The target is a DUF4376 domain-containing protein from Gammaproteobacteria, possibly a single domain of it: MTATFSDIESAVEFVSSGDGMSEAYVDIQTGAIFYVDDVVEEEVPEDLYENSRYISLPGKYDLGLDKNTAIQFVAENLPAQLELAYEIFSKKGAYRRFKDFLNASDKLEAWYSYEERALRDAIIEWCQENNVPFSEAV

The starting design is a minibinder of 63 residues: GLRLRIRWAEDNLVALQERHAELQRELAAAGGRSPELKAMIEKMARRIENMKRRIALLRRELQ

Predicted structure:
């Protein structure tokens, strides 16, 4: 049994949203995914933290999807405004301002597609490097 | 690889420890009388210990 790619992607998003406090583990023997945070009361195996069959899943930041991904998108799609993008990411709250900028430039949907592809590719590569099998969703 | 997974687990441990300390300060500010904060502190302590065990596992696999 293996996890679906969709389940792994959802788990990566879960880890990404937790500000370093959300965890997800895939059992490479069964494909089951287990979640840990402050709120979730889900049962997890007693040996979750001691058995190497359970592989911790990364967040987007762990996969390198950070401001450099956003800067690269602007370099490719809005090169005349690259300096503005660097300025946006020089301050706190950058991603909200970045999305506002992209929306004003009619590039927000293109960014979401770019980000989705970048995440998908990064997850595939990570799974290959860490021997985490997955299947396509049915 | 394993070295990156260990580093990320250590970063997560720091985040858990910081949250744990924050909760303890909140409990003190509430006069030590919040069952909800006490429960959250106990859960966070368990998560910290579990992450330490995870890091030990990963370090053994590295060797």
């Amino acid at each position: 049994m293996t996890a679906t790619f969709s389940d792994i992607e959802s788990a990566v998003e879960f880890v990404s949203s937790g500000d370093g406090m959300s965890e997800a583990y895939v059992d490479i023997q069964t494909g089951a995914i287990f979640y840990v945070d402050d709120v979730v009361e889900e049962e997890v195996p007693e040996d979750l933290y001691e058995n190497s069959r359970y592989i911790s899943l990364p967040g987007k930041y762990d996969l390198g999807l950070d401001k450099n991904t956003a800067i690269q998108f602007v370099a490719e799609n809005l090169p005349a405004q690259l300096e503005l993008a660097y300025e946006i990411f020089s301050k706190k709250g950058a991603y909200r301002r970045f999305k506002d900028f992209l929306n004003a430039s009619d590039k927000l949907e293109a960014w979401y597609s770019y980000e989705e592809r970048a995440l998908r590719d990064a997850i595939i590569e990570w799974c290959q490097e860490n021997n985490v099998p997955f299947s396509e969703a049915v | 690889g394993l070295r990156l997974r260990i580093r990320w687990a250590e970063d997560n441990l720091v985040a858990l420890q910081e949250r744990h300390a924050e909760l303890q300060r909140e409990l003190a500010a509430a006069g030590g009388r919040s069952p909800e904060l006490k429960a959250m502190i106990e859960k966070m302590a368990r998560r910290i210990e579990n992450m330490k065990r995870r890091i030990a596992l990963l370090r053994r696999e590295l060797q």

The binder lays two helices across a site rich in acidic side chains, including the target's Glu23, Asp37, Asp38, Glu50 and Asp62. Among them, target Met21, Tyr25, Tyr49 and Pro58 offer nonpolar surface. Every structure and every shift in binding described here is a computational prediction, unconfirmed by measurement. Each trial mutates the best binder so far, called the incumbent, and is compared with it.

Q: True or false: leucine in place of Arg54 makes the design a weaker binder of the target.

A: True, it is predicted to become weaker. Arg54, on the binder's second helix, lies against target Tyr25 and Tyr49 and hydrogen-bonds to the backbone of target Tyr54. Leucine is shorter and its side chain cannot donate that bond, which may explain the loss. The variant has no reliable modelled placement, so its own contacts are unknown.

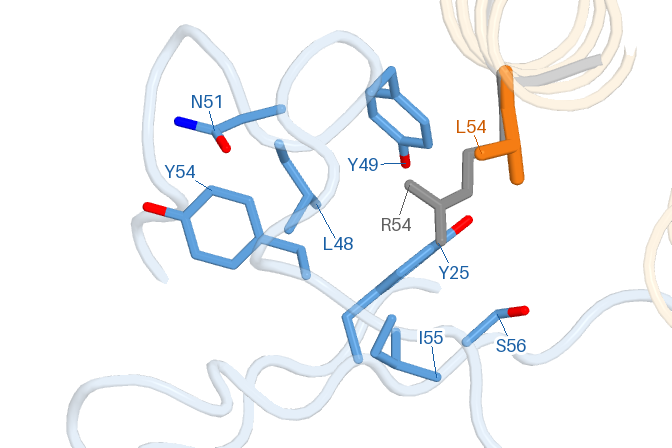
Leucine (orange) in place of Arg54 (gray), overlaid on the incumbent's pose, with target residues including Tyr25, Tyr49 and Tyr54 in blue. These views use one predicted model apiece and draw its polar contacts as dashes; some don't hold up in repeat predictions, and the text doesn't count them.

Q: Does tryptophan in place of Asn50, together with leucine in place of Arg54, cost us anything in binding?

A: Yes, predicted binding drops. Binder Asn50 sits one turn from Arg54 and also touches target Tyr49. A large ring could in principle stack on that tyrosine, but this variant cannot be placed with confidence, and nothing suggests that tryptophan makes up for the missing arginine.

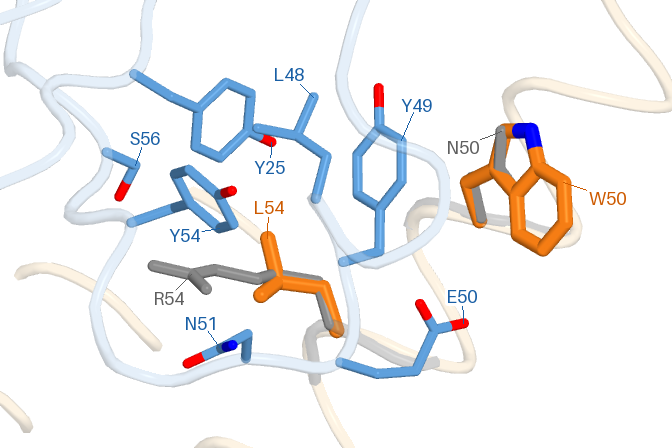
Tryptophan in place of Asn50 and leucine in place of Arg54, overlaid near target Tyr25, Tyr49 and Glu50.

Q: Does the variant with proline in place of Arg54 show enhanced affinity over the incumbent?

A: No, its computed affinity is diminished. The arginine's contacts with the target tyrosines are given up, and no dependable arrangement replaces them. Proline also lacks a backbone amide hydrogen, so it may distort the second helix.

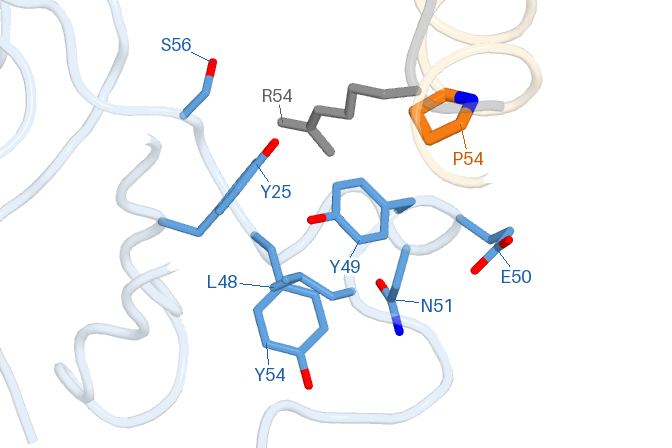
Proline in place of Arg54, overlaid near target Tyr25, Tyr49 and Tyr54.

Q: State whether phenylalanine in place of Leu16 is favourable or unfavourable for binding.

A: Favourable, by a large predicted margin. On the binder's first helix, Leu16 rests against target Met21. Phenylalanine keeps that contact and also reaches target Glu23, which binder Met51 stops touching. Aromatic rings pair well with methionine, and the broader side chain probably covers this patch more fully. This variant becomes the incumbent.

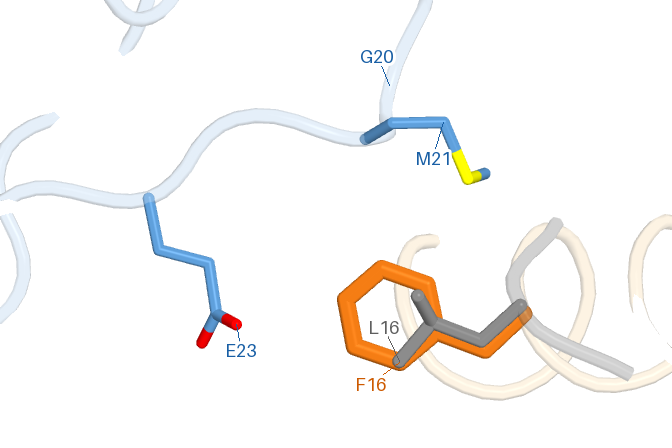
Phenylalanine in place of Leu16, beside target Gly20, Met21 and Glu23.

Q: True or false: leucine in place of both Gly1 and Arg53 weakens binding.

A: True, modelled binding becomes much weaker. Gly1, at the binder's tip, only grazes target Glu129 and Asn130, whereas Arg53 on the second helix forms a salt bridge with target Glu50. Losing the charge pair is the likelier cause, but the mutations come together and the variant's placement is uncertain.

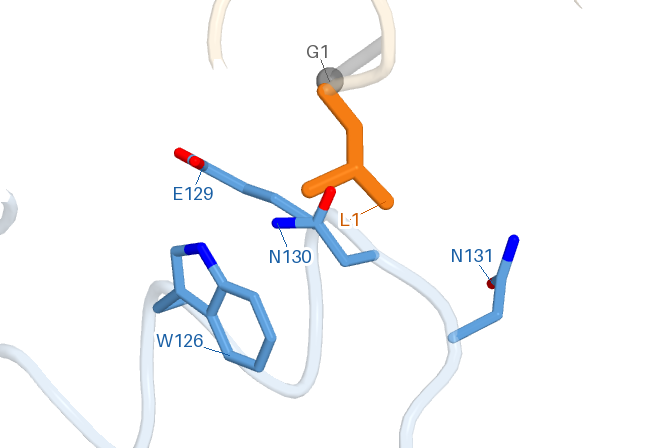
Leucine in place of Gly1, overlaid near target Trp126, Glu129 and Asn130.

Q: Does leucine in place of Phe16, with isoleucine in place of Leu57, cost us any binding?

A: Yes, a great deal of predicted binding is lost. The first mutation removes the ring that lies on target Met21 and Glu23, undoing the earlier gain, and could account for much of the drop. The second puts a beta-branched residue, less suited to a helix, where leucine meets target Glu50 and Asn51. Its share is unknown, as are the new contacts.

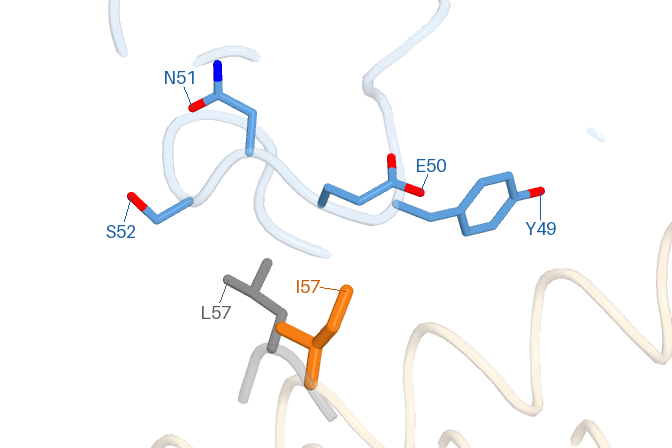
Isoleucine in place of Leu57, beside target Glu50, Asn51 and Ser52.

Q: Does phenylalanine in place of Arg5 enhance affinity over the incumbent?

A: No, expected affinity is sharply diminished. Arg5, early in the first helix, leans on target Ile55. A hydrophobic ring might seem a good partner for isoleucine, yet no trustworthy complex emerges. That single contact does not explain the result, though arginine's flexibility or its charge near an acidic target may matter.

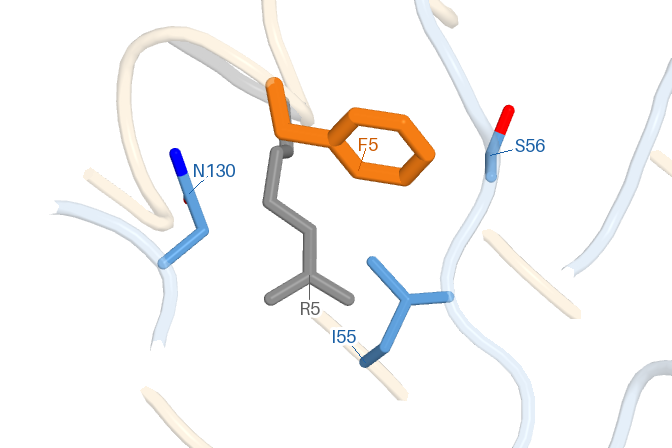
Phenylalanine in place of Arg5, overlaid near target Ile55, Ser56 and Asn130.

Q: State whether valine in place of Arg53, with histidine in place of Glu61, is favourable or unfavourable.

A: Strongly unfavourable in the prediction. On the incumbent's second helix, Arg53 pairs with target Glu50 and Glu61 hydrogen-bonds to target Ser52. Valine cannot form a salt bridge, and histidine may not reproduce the hydrogen bond. The new contacts are unresolved, and either mutation could be responsible.

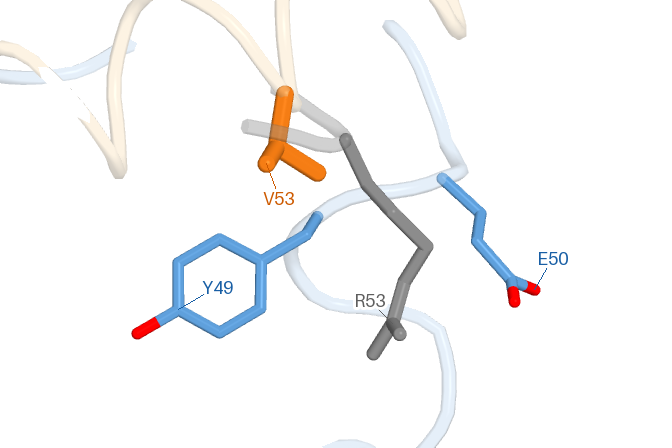
Valine in place of Arg53, beside target Tyr49 and Glu50.

Q: True or false: aspartate in place of Asn50 makes the design a weaker binder.

A: True, it is computed to be far weaker. Binder Asn50 rests on target Tyr49. Aspartate has almost the same shape but brings a negative charge toward a loop carrying target Glu46 and Glu50. Repulsion is a reasonable inference, although there is no reliable structure of the variant to show it.

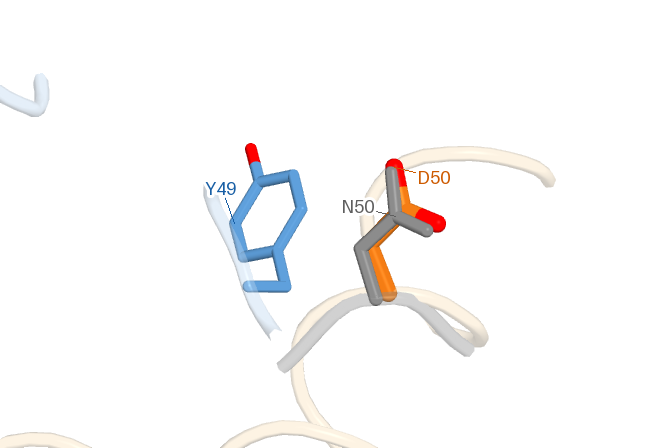
Aspartate in place of Asn50, beside target Tyr49.

Q: Does isoleucine in place of Trp8 cost us anything in binding to the target?

A: No, it gains predicted binding. Trp8, on the first helix, contacts target Pro58, Asp62 and Trp126, and isoleucine keeps the first two. Elsewhere, binder Ala15 now meets target Gly20, binder Met44 meets target Met21, and binder Met51 regains target Glu23. The smaller side chain may let both helices settle closer. The new incumbent carries Ile8 and Phe16.

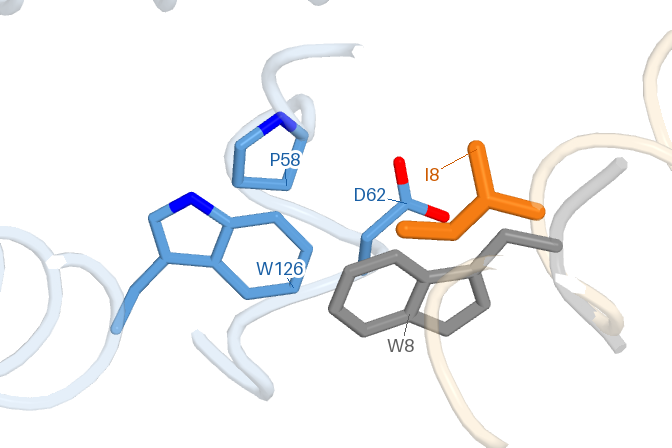
Isoleucine in place of Trp8, beside target Pro58, Asp62 and Trp126.

Q: Does the variant with glutamine in place of Asn12 and asparagine in place of Lys43 show enhanced affinity?

A: No, modelled affinity is greatly diminished. Asn12, on the first helix, only brushes target Gly20 and Glu23. Lys43, on the second, hydrogen-bonds to the backbone of target Asp37 and Asp38 and forms a salt bridge with target Glu41. Short, neutral asparagine probably serves this acidic loop poorly, but the variant's position is unclear and the glutamine may contribute.

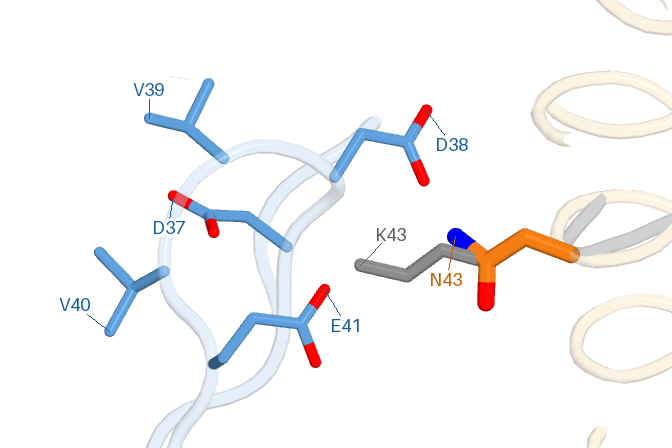
Asparagine in place of Lys43, overlaid near target Asp37, Asp38 and Glu41.

Q: State whether glycine in place of Arg19, with aspartate in place of Leu57, is favourable or unfavourable.

A: Unfavourable, with a large predicted loss. Binder Arg19 lies against target Met21, and binder Leu57 against target Glu50 and Asn51. Glycine removes a side chain and may loosen the first helix, while aspartate would set one acid beside another. Both are plausible causes, with no dependable model of the complex to separate them.

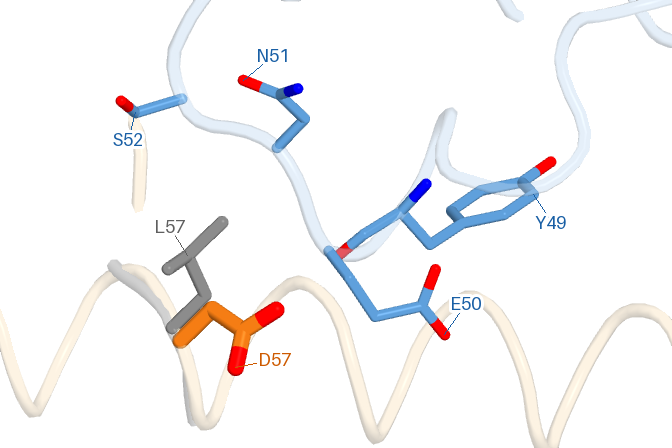
Aspartate in place of Leu57, overlaid near target Glu50, Asn51 and Ser52.

Q: True or false: alanine in place of Arg47 weakens binding to the target.

A: True, binding is expected to be much weaker. From the second helix, Arg47 forms salt bridges with target Glu23 and Asp38, hydrogen-bonds to the backbone of target Met21, and lies along target Val36 and Asp37. Alanine has neither the reach nor the charge for this, which probably explains why the variant finds no convincing fit.

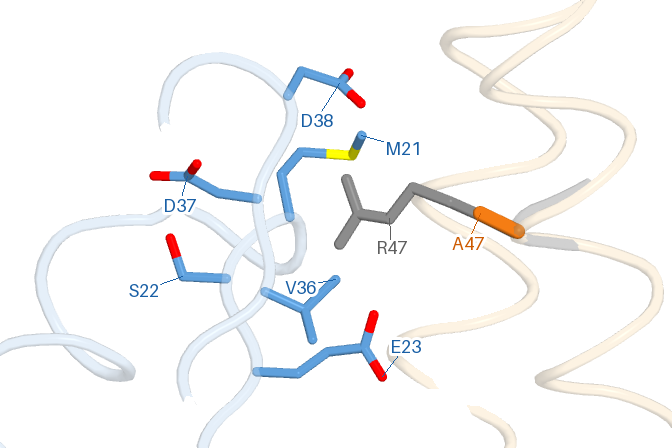
Alanine in place of Arg47, overlaid near target Met21, Glu23 and Asp38.

Q: Does serine in place of Leu2 cost us anything in binding?

A: No cost; predicted binding holds. At the start of the first helix, either residue only skims target Asn130, so little seems to depend on this side chain. Binder Arg5 gains a hydrogen bond to that asparagine, while binder Met51 loses touch with target Glu23. Without a clear gain, the incumbent keeps Leu2.

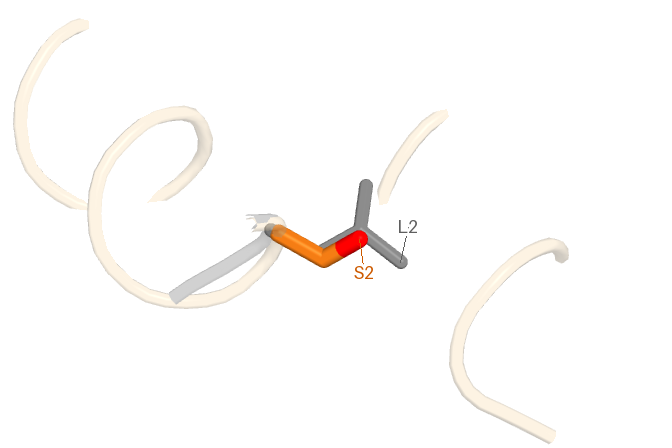
Serine in place of Leu2, with no target residue near enough to be drawn.

Q: Does the variant with alanine in place of Arg54 show enhanced affinity over the incumbent?

A: No, computed affinity falls steeply. In this incumbent, Arg54 hydrogen-bonds to the backbone of both target Leu48 and Tyr54 while lying against target Tyr25 and Tyr49. The variant cannot be positioned reliably, but a methyl group is unlikely to replace either the polar bonds or the packing.

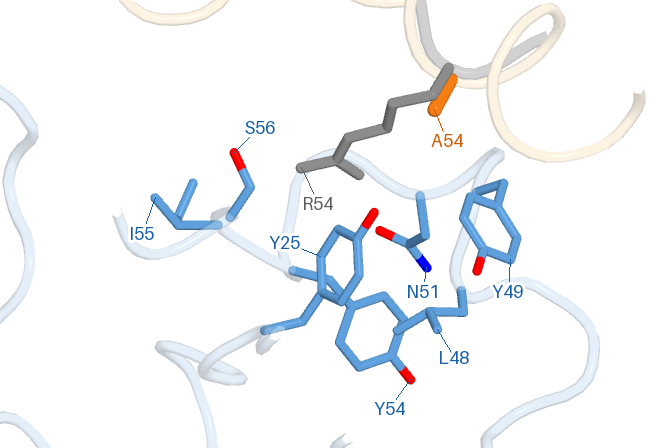
Alanine in place of Arg54, overlaid near target Tyr25, Leu48, Tyr49 and Tyr54.

Q: State whether tryptophan in place of Leu4 is favourable or unfavourable for binding.

A: Unfavourable, according to the prediction. Leu4, on the first helix, hardly reaches target Asp62 and Trp126, whereas tryptophan presses against target Leu63 and Trp126. However, binder Ile8, Ala15 and Met44 lose their respective contacts with target Pro58, Gly20 and Met21. Added bulk at this end may lever other parts of the binder away.

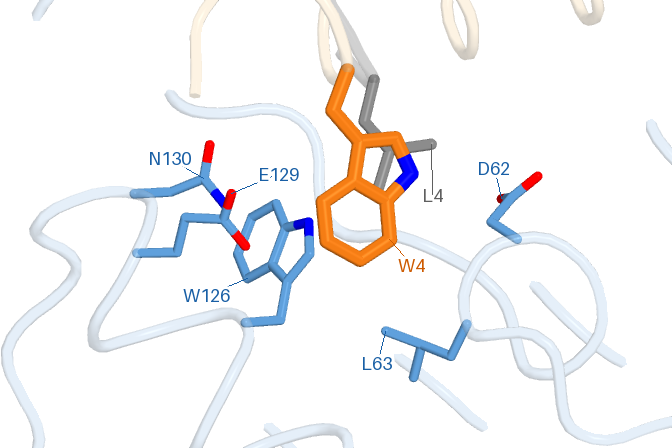
Tryptophan in place of Leu4, beside target Asp62, Leu63 and Trp126.

Q: True or false: tyrosine in place of Lys43, with phenylalanine in place of Leu57, makes the design a weaker binder.

A: False, it is predicted to become stronger. Tyr43 gives up lysine's salt bridge to target Glu41 and its bond to the backbone of target Asp38, but lies against both residues and keeps the backbone bond to target Asp37. Phe57 retains target Glu50 and Asn51 and adds target Ser52.

Meanwhile, binder Arg47 trades its salt bridge with target Asp38 for a bond to the backbone of target Asp37, and binder Ile8 and Met44 leave target Pro58 and Met21, respectively. Broader coverage of the two loops may outweigh these losses, though neither ring can be credited alone. Both mutations pass into the incumbent.

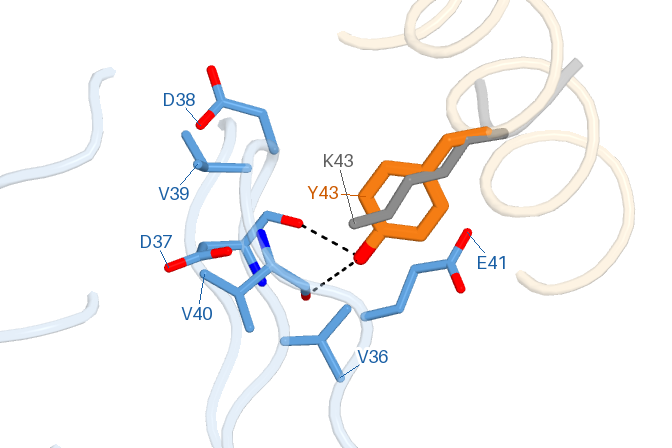
Tyrosine in place of Lys43, beside target Asp37, Asp38 and Glu41.

Q: Does valine in place of Arg54 cost us anything in binding to the target?

A: Yes, the modelled loss is large. Valine cannot make arginine's bonds to the backbone of target Leu48 and Tyr54, and is probably too short to cover target Tyr25 and Tyr49. As with leucine, proline and alanine here, no credible placement results, suggesting that the position needs both length and a polar tip.

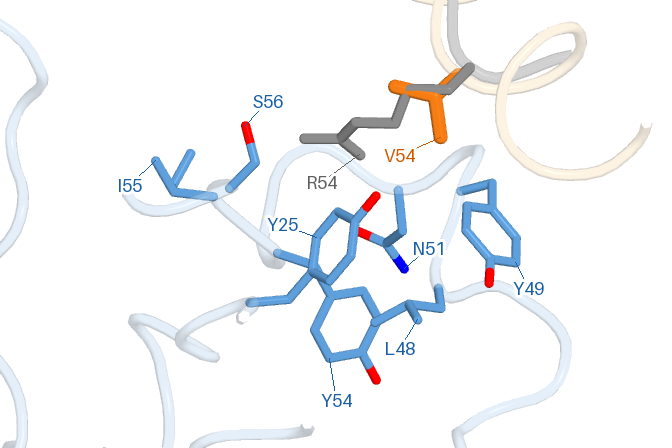
Valine in place of Arg54, overlaid near target Tyr25, Leu48, Tyr49 and Tyr54.

The best design overall carries Ile8, Phe16, Tyr43 and Phe57, has a confidently modelled interface, and is predicted to bind far better than the start: GLRLRIRIAEDNLVAFQERHAELQRELAAAGGRSPELKAMIEYMARRIENMKRRIAFLRRELQ

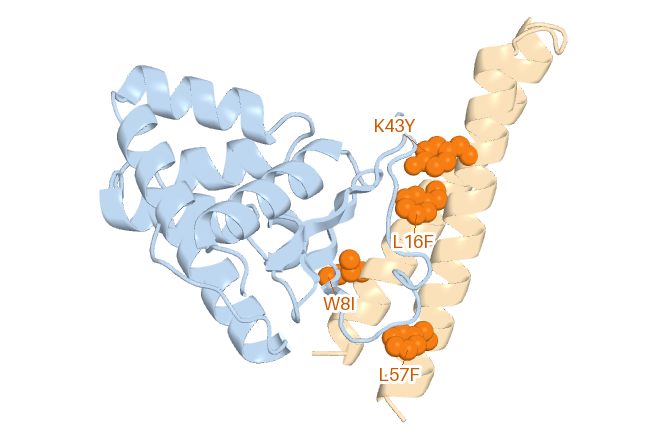
The whole final complex, with the target pale blue, the binder pale orange and the side chains that differ from the start as orange spheres.

For this target, the predictions favour a second helix whose arginines carry the interface. Binder Arg47 pairs with target Glu23 and bonds to nearby backbone, while binder Arg54 combines backbone bonds with packing on target Tyr25 and Tyr49. Binder Arg53, paired with target Glu50, also seems worth keeping, although it is mutated only alongside other positions. Binder Arg46 pairs with target Glu41 in the best design but is untested.

Around these arginines, the predictions favour aromatic rings in particular places: most clearly phenylalanine at binder position 16, over target Met21 and Glu23, and then tyrosine at 43 and phenylalanine at 57, taken as a pair. Early in the binder's first helix they prefer isoleucine to tryptophan at 8, leucine to tryptophan at 4, and arginine to phenylalanine at 5, while position 2 tolerates serine. They argue against bulky rings at 4, 5 and 8, against a negative charge in place of neutral Asn50, and against trading Arg47 or Arg54 for a shorter, nonpolar side chain.